Side-chain swaps in a minibinder against a cupin domain protein

The starting design was a 63-residue minibinder that laid two helices against its target, a cupin type-2 domain-containing protein.

Target sequence: MSSKQVHVVKSTSIQASSSGQTDGMTRMPAITNLASICSSIMLASPHSASAVHHHGAQDTIVYAVRGQGAVVSEGGKKRQELKQGDFALIPAYQEHQEVNDGDEEVEWVIVRSGGEPEVVNLEGWGKS

Starting binder sequence: VSVPYYRNLIRRLHRRYAALKRAGKNKSKEGKAVFAALVKASHAKWQLRRRLEAAGIDADSYQ

This is the structural model for those sequences.
Amino acid sequence: MSSKQVHVVKSTSIQASSSGQTDGMTRMPAITNLASICSSIMLASPHSASAVHHHGAQDTIVYAVRGQGAVVSEGGKKRQELKQGDFALIPAYQEHQEVNDGDEEVEWVIVRSGGEPEVVNLEGWGKS
Amino acid sequence: VSVPYYRNLIRRLHRRYAALKRAGKNKSKEGKAVFAALVKASHAKWQLRRRLEAAGIDADSYQ
Repeated sequence: MSSKQVHVVKSTSIQASSSGQTDGMTRMPAITNLASICSSIMLASPHSASAVHHHGAQDTIVYAVRGQGAVVSEGGKKRQELKQGDFALIPAYQEHQEVNDGDEEVEWVIVRSGGEPEVVNLEGWGKS
Repeated sequence: VSVPYYRNLIRRLHRRYAALKRAGKNKSKEGKAVFAALVKASHAKWQLRRRLEAAGIDADSYQ
């Protein structure tokens, strides 16, 4: 794919499958393998949490579309809530967990450096 | 079907999945089926919201 063209992914074309998903979270790729960054939508069911993980050398930006989710980091000791309209930066190699403790679905836009998402799941904090 | 309908369906499915997970059955045939249904319902709700908003309809107040 040439980086010289504007490329639009229509929301009606965005898909999800049960493979590659965890623990009540639905990740829907939007733009992958097209540029030096990639993007997706994450929907987190009520009372769900991801595995502890990091994204290798990829920085991640989160934009909170709706709901009240959180990022947990620093061995589980730091919880930073994201309300509608908030942004977060999750730096490369930072161990974290996405969490939805609430009764409503959480929707985030995810953008990562690199053309395709990398996820390194851990057995626990510090267990890389 | 409506966004509130899917919201309630997702809540029920997630409660069932959570119960299966507590019982150590989340990777069983039933656990995988419930998880697939959650993913399908979440995607369908998201697509419906996009279609309603594109039509100028407030998705949260629809029925």

The binder's first helix lay along target loops, where its R11 and K21 formed salt bridges with target E104 and D23, respectively. On the second helix, W46 nestled among target S11, I14, M28, I41 and L43 and hydrogen-bonded to E107, while binder H43 and Q47 bonded to the nearby target backbone. All structures and binding effects described here are computed, and only experiments could confirm them.

The first candidate, F35H/W46V/R50N on the second helix, was strongly disfavored by the calculation and dropped. It could not be placed reliably on the target, so its new contacts are unknown. Shrinking the tryptophan probably left a hydrophobic patch uncovered, although the other swaps may have contributed.

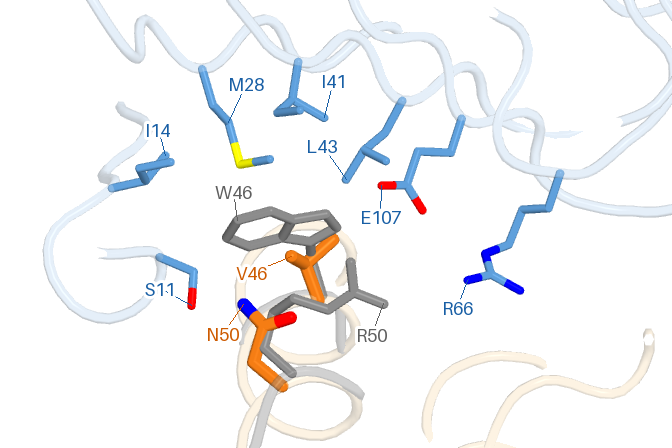
W46V and R50N laid onto the earlier pose, with old side chains gray, new ones orange, and target residues including I14, M28 and R66 blue. Throughout, dashed lines are the polar contacts of just the one model drawn; some don't hold up in repeat predictions, and the text doesn't count them.

With F35Q alone, predicted binding was much stronger. The phenylalanine had rested against target Q21 and T22. Glutamine kept that packing and added hydrogen bonds to the backbone of target D23, G24 and M25, suggesting that its amide satisfied polar groups that a phenyl ring could not. This candidate became the running best.

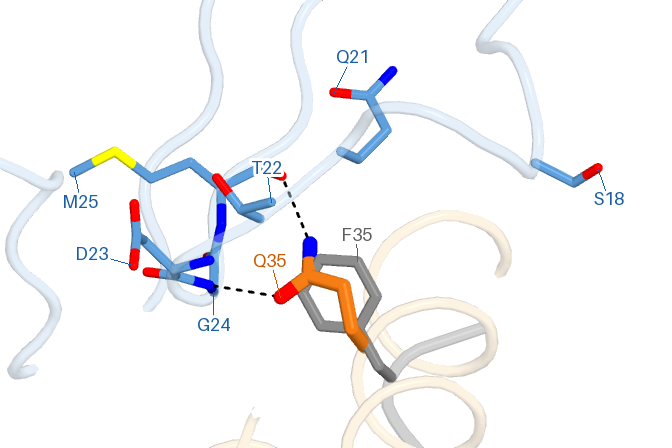
F35Q beside target Q21, T22, D23, G24 and M25.

H14G, in the first helix, was strongly favored by the calculation and carried forward. The histidine had touched target S45, H47 and S48 and bonded to the P46 backbone, whereas glycine only grazed that loop. However, binder I10 now reached target P46 and E105, and binder R11 gained a salt bridge with target D103. Removing the side chain may have let the helix settle more snugly.

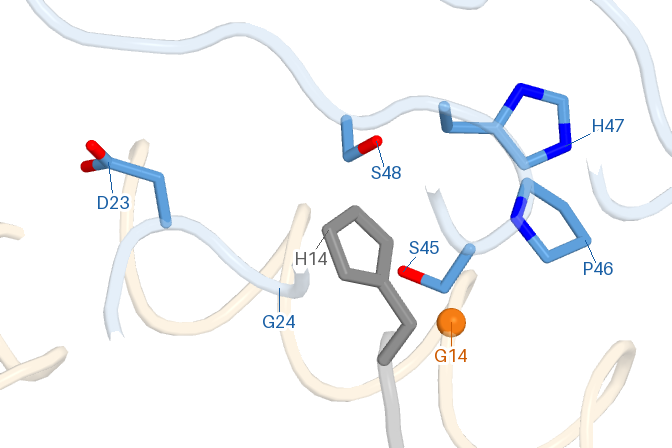
H14G beside target S45, P46, H47 and S48.

The first-helix swap Y6L was predicted to be neutral and was not kept. Neither side chain made lasting contact with the target, which probably explains the indifference.

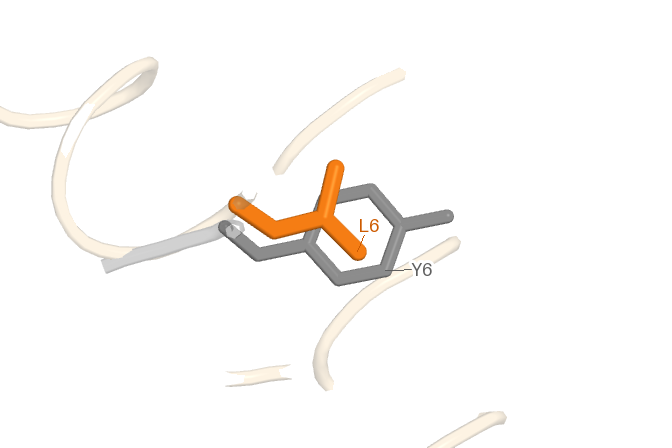
Y6L, with no target residue near enough to draw.

Y17L, farther along that helix, left predicted binding about the same, and the running best stood. Tyrosine had leaned on target D23 and G24, which the shorter leucine scarcely reached, so this packing appeared dispensable.

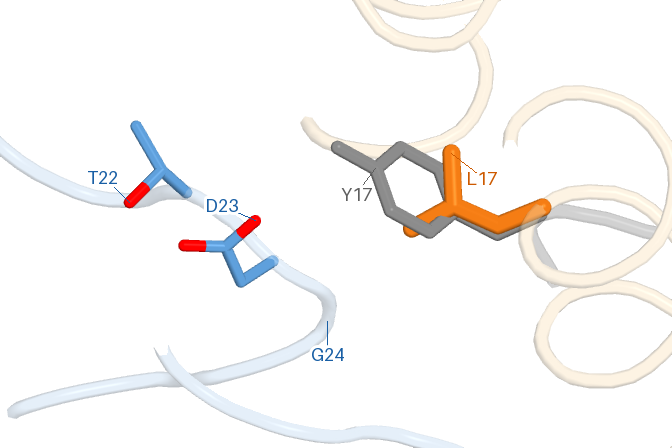
Y17L near target T22, D23 and G24.

The calculation disfavored L38M in the second helix, and leucine stayed. Leucine had sat against target S45, while methionine met target G24 instead. Binder R7, I10 and Y17 each lost some packing, hinting that the longer, unbranched side chain disturbed the seating of the neighboring helix.

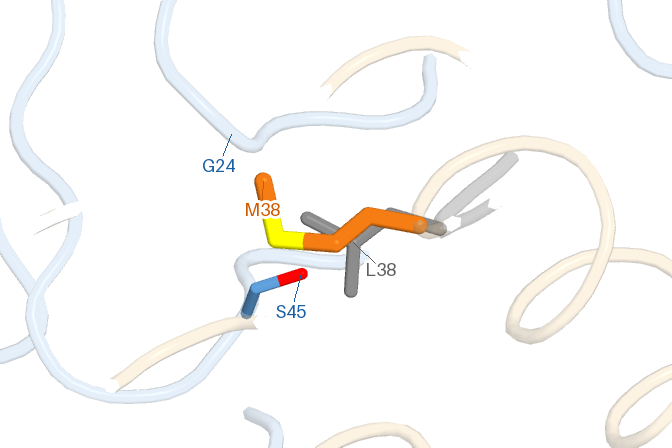
L38M with target G24 and S45.

R7K/Y17L/H43V made no appreciable difference to predicted binding and was set aside. All three new side chains only brushed the target. Binder H43 had bonded to the target I14 backbone and touched Q15, A16 and M28. A valine side chain cannot form that bond, which suggests the bond was not essential.

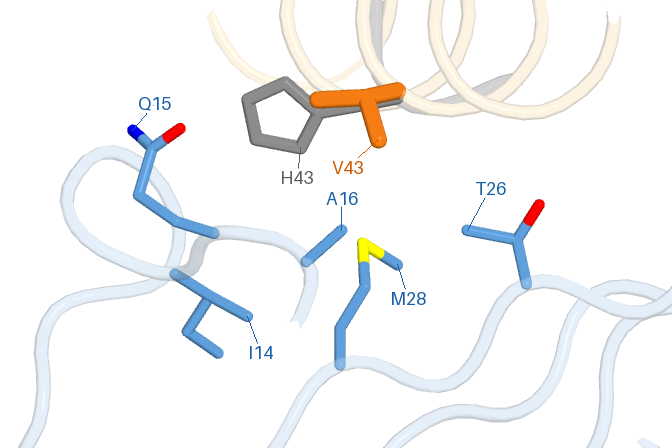
H43V near target I14, Q15, A16 and M28.

The next candidate, W46Y, was predicted to be neutral, so tryptophan remained. Tyrosine still covered target I14, M28 and I41, though it lost target S11 and L43 and touched E107 without a hydrogen bond. A smaller aromatic ring was apparently enough for this hydrophobic patch.

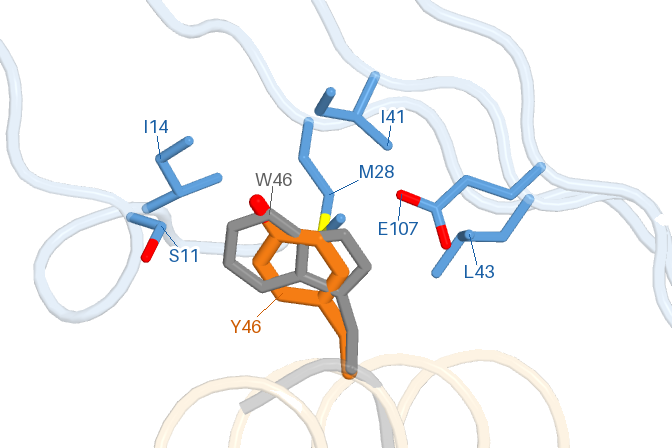
W46Y among target I14, M28, I41, L43 and E107.

K45F, on the second helix, was neither favored nor disfavored by the calculation and was not adopted. Lysine's salt bridge with target E105 gave way to glancing contact with R66 and E105. New contacts elsewhere, including a bond from binder Y17 to the target D23 backbone, may have offset the loss.

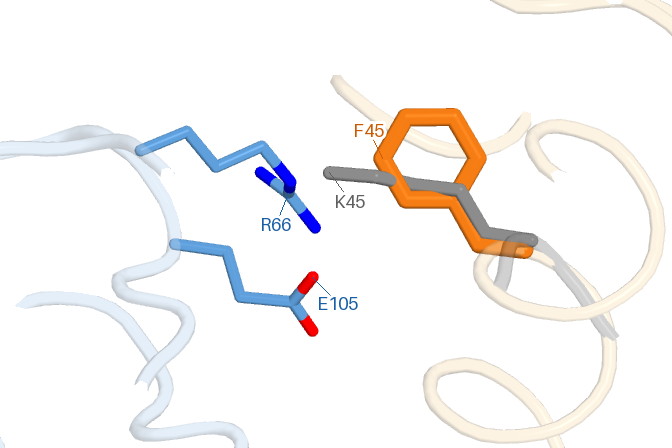
K45F near target R66 and E105.

Predicted binding was stronger with R11L/Y17Q/R50L, which became the running best. Binder L11 gave up arginine's salt bridges with target D103 and E104 and lay against P46 and D103, where the proline ring offers a suitable nonpolar surface. Binder Q17 kept tyrosine's contacts with target D23 and G24. Binder L50 lost a salt bridge with target E107 but removed a positive charge from beside target R66. Better packing or less repulsion could explain the gain, but no swap was tested alone.

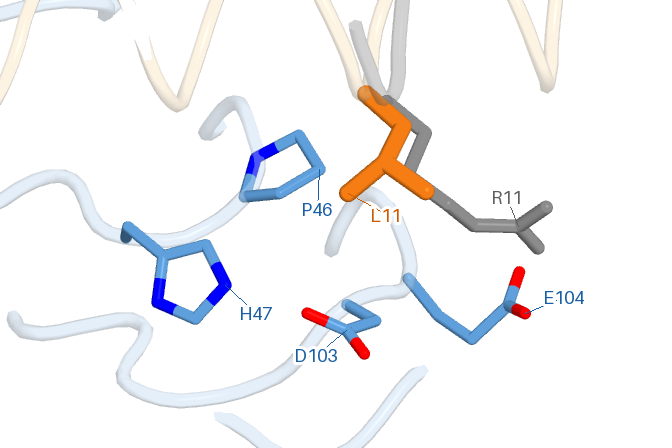
R11L beside target P46, H47, D103 and E104.

N26G, in the loop between the binder's helices, was predicted to be neutral and was left behind. Asparagine had only skimmed target D23 and glycine made no persistent contact, so little seemed to be at stake.

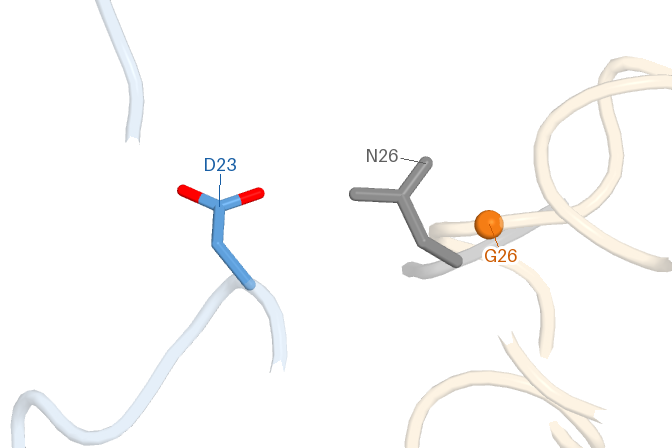
N26G near target D23.

For V39T/K45Y/Q47V on the second helix, predicted binding was much weaker, and the candidate was discarded. Binder T39 kept its contact with target Q21 and added bonds to the D23 and G24 backbone, while binder Y45 replaced the salt bridge to target E105 with a hydrogen bond. Binder V47 lost glutamine's bonds to the backbone of target S11 and I14. That loss is a possible cause, though the combined swaps leave the blame unassigned.

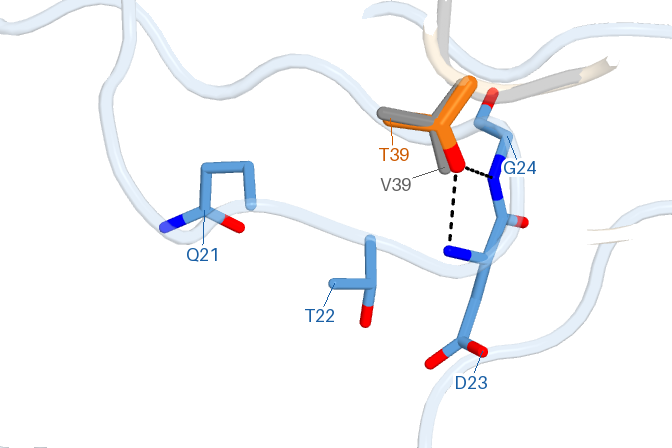
V39T near target Q21, D23 and G24, with the old binder laid onto the new pose.

H43F left predicted binding essentially unchanged and was not carried forward. Phenylalanine lacked histidine's bond to the target I14 backbone but lay against I14, Q15, A16 and M28, apparently an acceptable exchange.

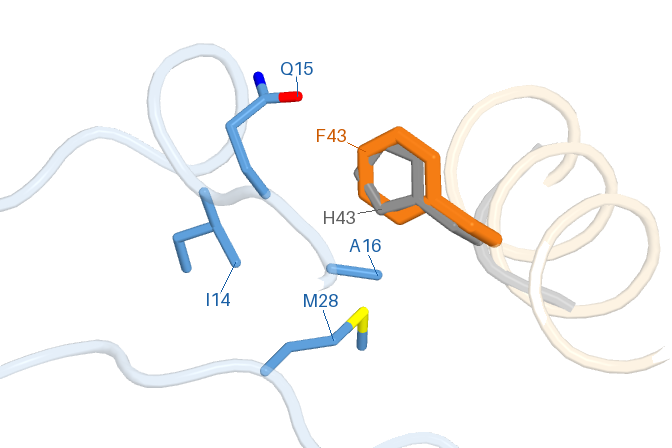
H43F beside target I14, Q15, A16 and M28.

At the same position, H43L was also predicted to be neutral, and histidine stayed. Leucine touched only target Q15, and binder Q47 lost its bonds to the target S11 and I14 backbone. Since that loss was tolerated here, those bonds alone may not explain the result for V39T/K45Y/Q47V.

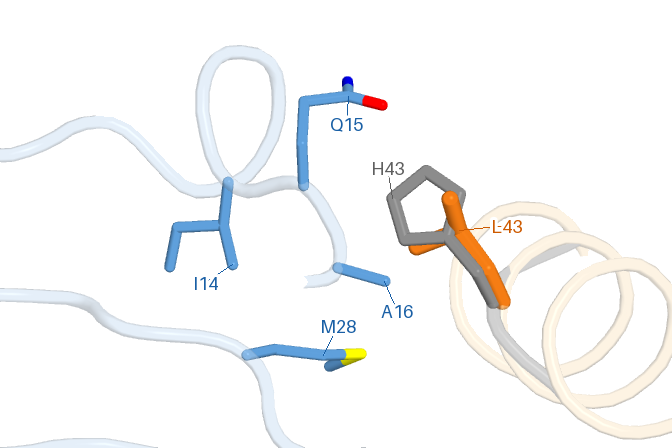
H43L beside target I14, Q15, A16 and M28.

R7K/W46K/R49A was predicted to be deleterious and was rejected. Binder K7 preserved a salt bridge with target E104, and binder A49 shed both packing and like-charge proximity with target R66. Binder K46 paired with target E107, but it abandoned the hydrophobic patch and brought its own positive charge near R66. Losing the aromatic ring is a likely cause, although it was not isolated.

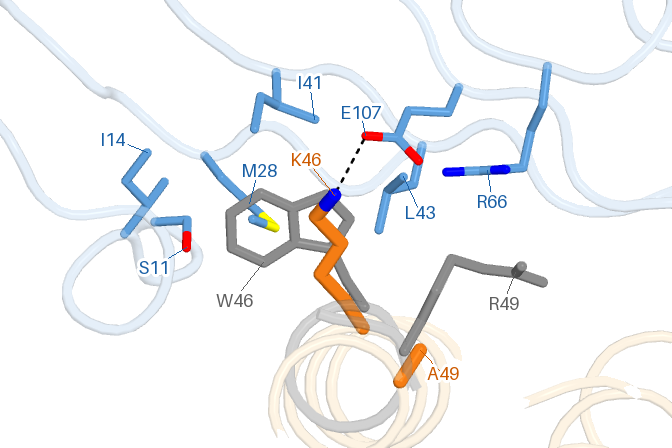
W46K and R49A with target residues including I14, M28, R66 and E107.

With Q17H, predicted binding held level, and glutamine was retained. Both side chains rested on target D23 and G24, consistent with a tolerant position.

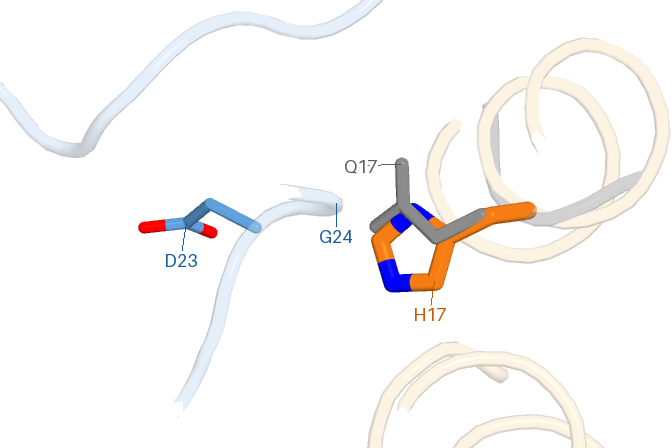
Q17H beside target D23 and G24.

The best design overall carried R11L/H14G/Y17Q/F35Q/R50L. Its predicted binding was much stronger than that of the starting design, and its interface was modelled with confidence.

Final binder sequence: VSVPYYRNLILRLGRRQAALKRAGKNKSKEGKAVQAALVKASHAKWQLRLRLEAAGIDADSYQ

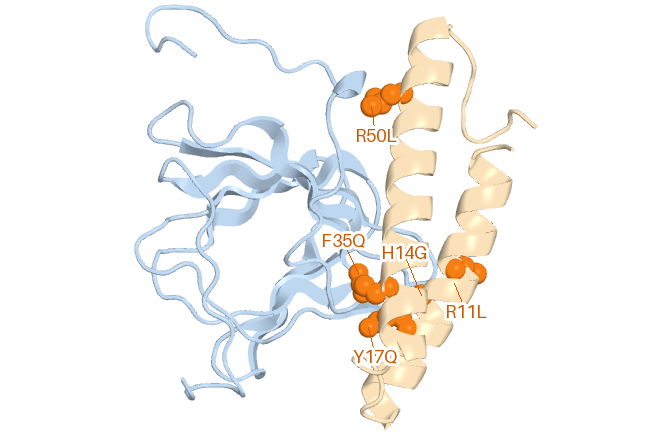
The final complex, with the target pale blue, the binder pale orange, and side chains that differ from the start as orange spheres.

Against this target, the predictions most clearly favor glutamine at binder position 35, to bond with the backbone of target D23 through M25, and glycine at binder position 14, apparently to make room beside the target loop around P46. They also support an aromatic ring at binder position 46 over target I14, M28 and I41, and leucine rather than methionine at binder position 38. Leucines at binder positions 11 and 50 with glutamine at 17 were favored as a set. Binder positions 6, 17, 26 and 43 tolerated the swaps tried. The calculations argue against combinations that put a small or charged residue at binder position 46, and against V39T/K45Y/Q47V, which lost predicted binding despite forming new hydrogen bonds.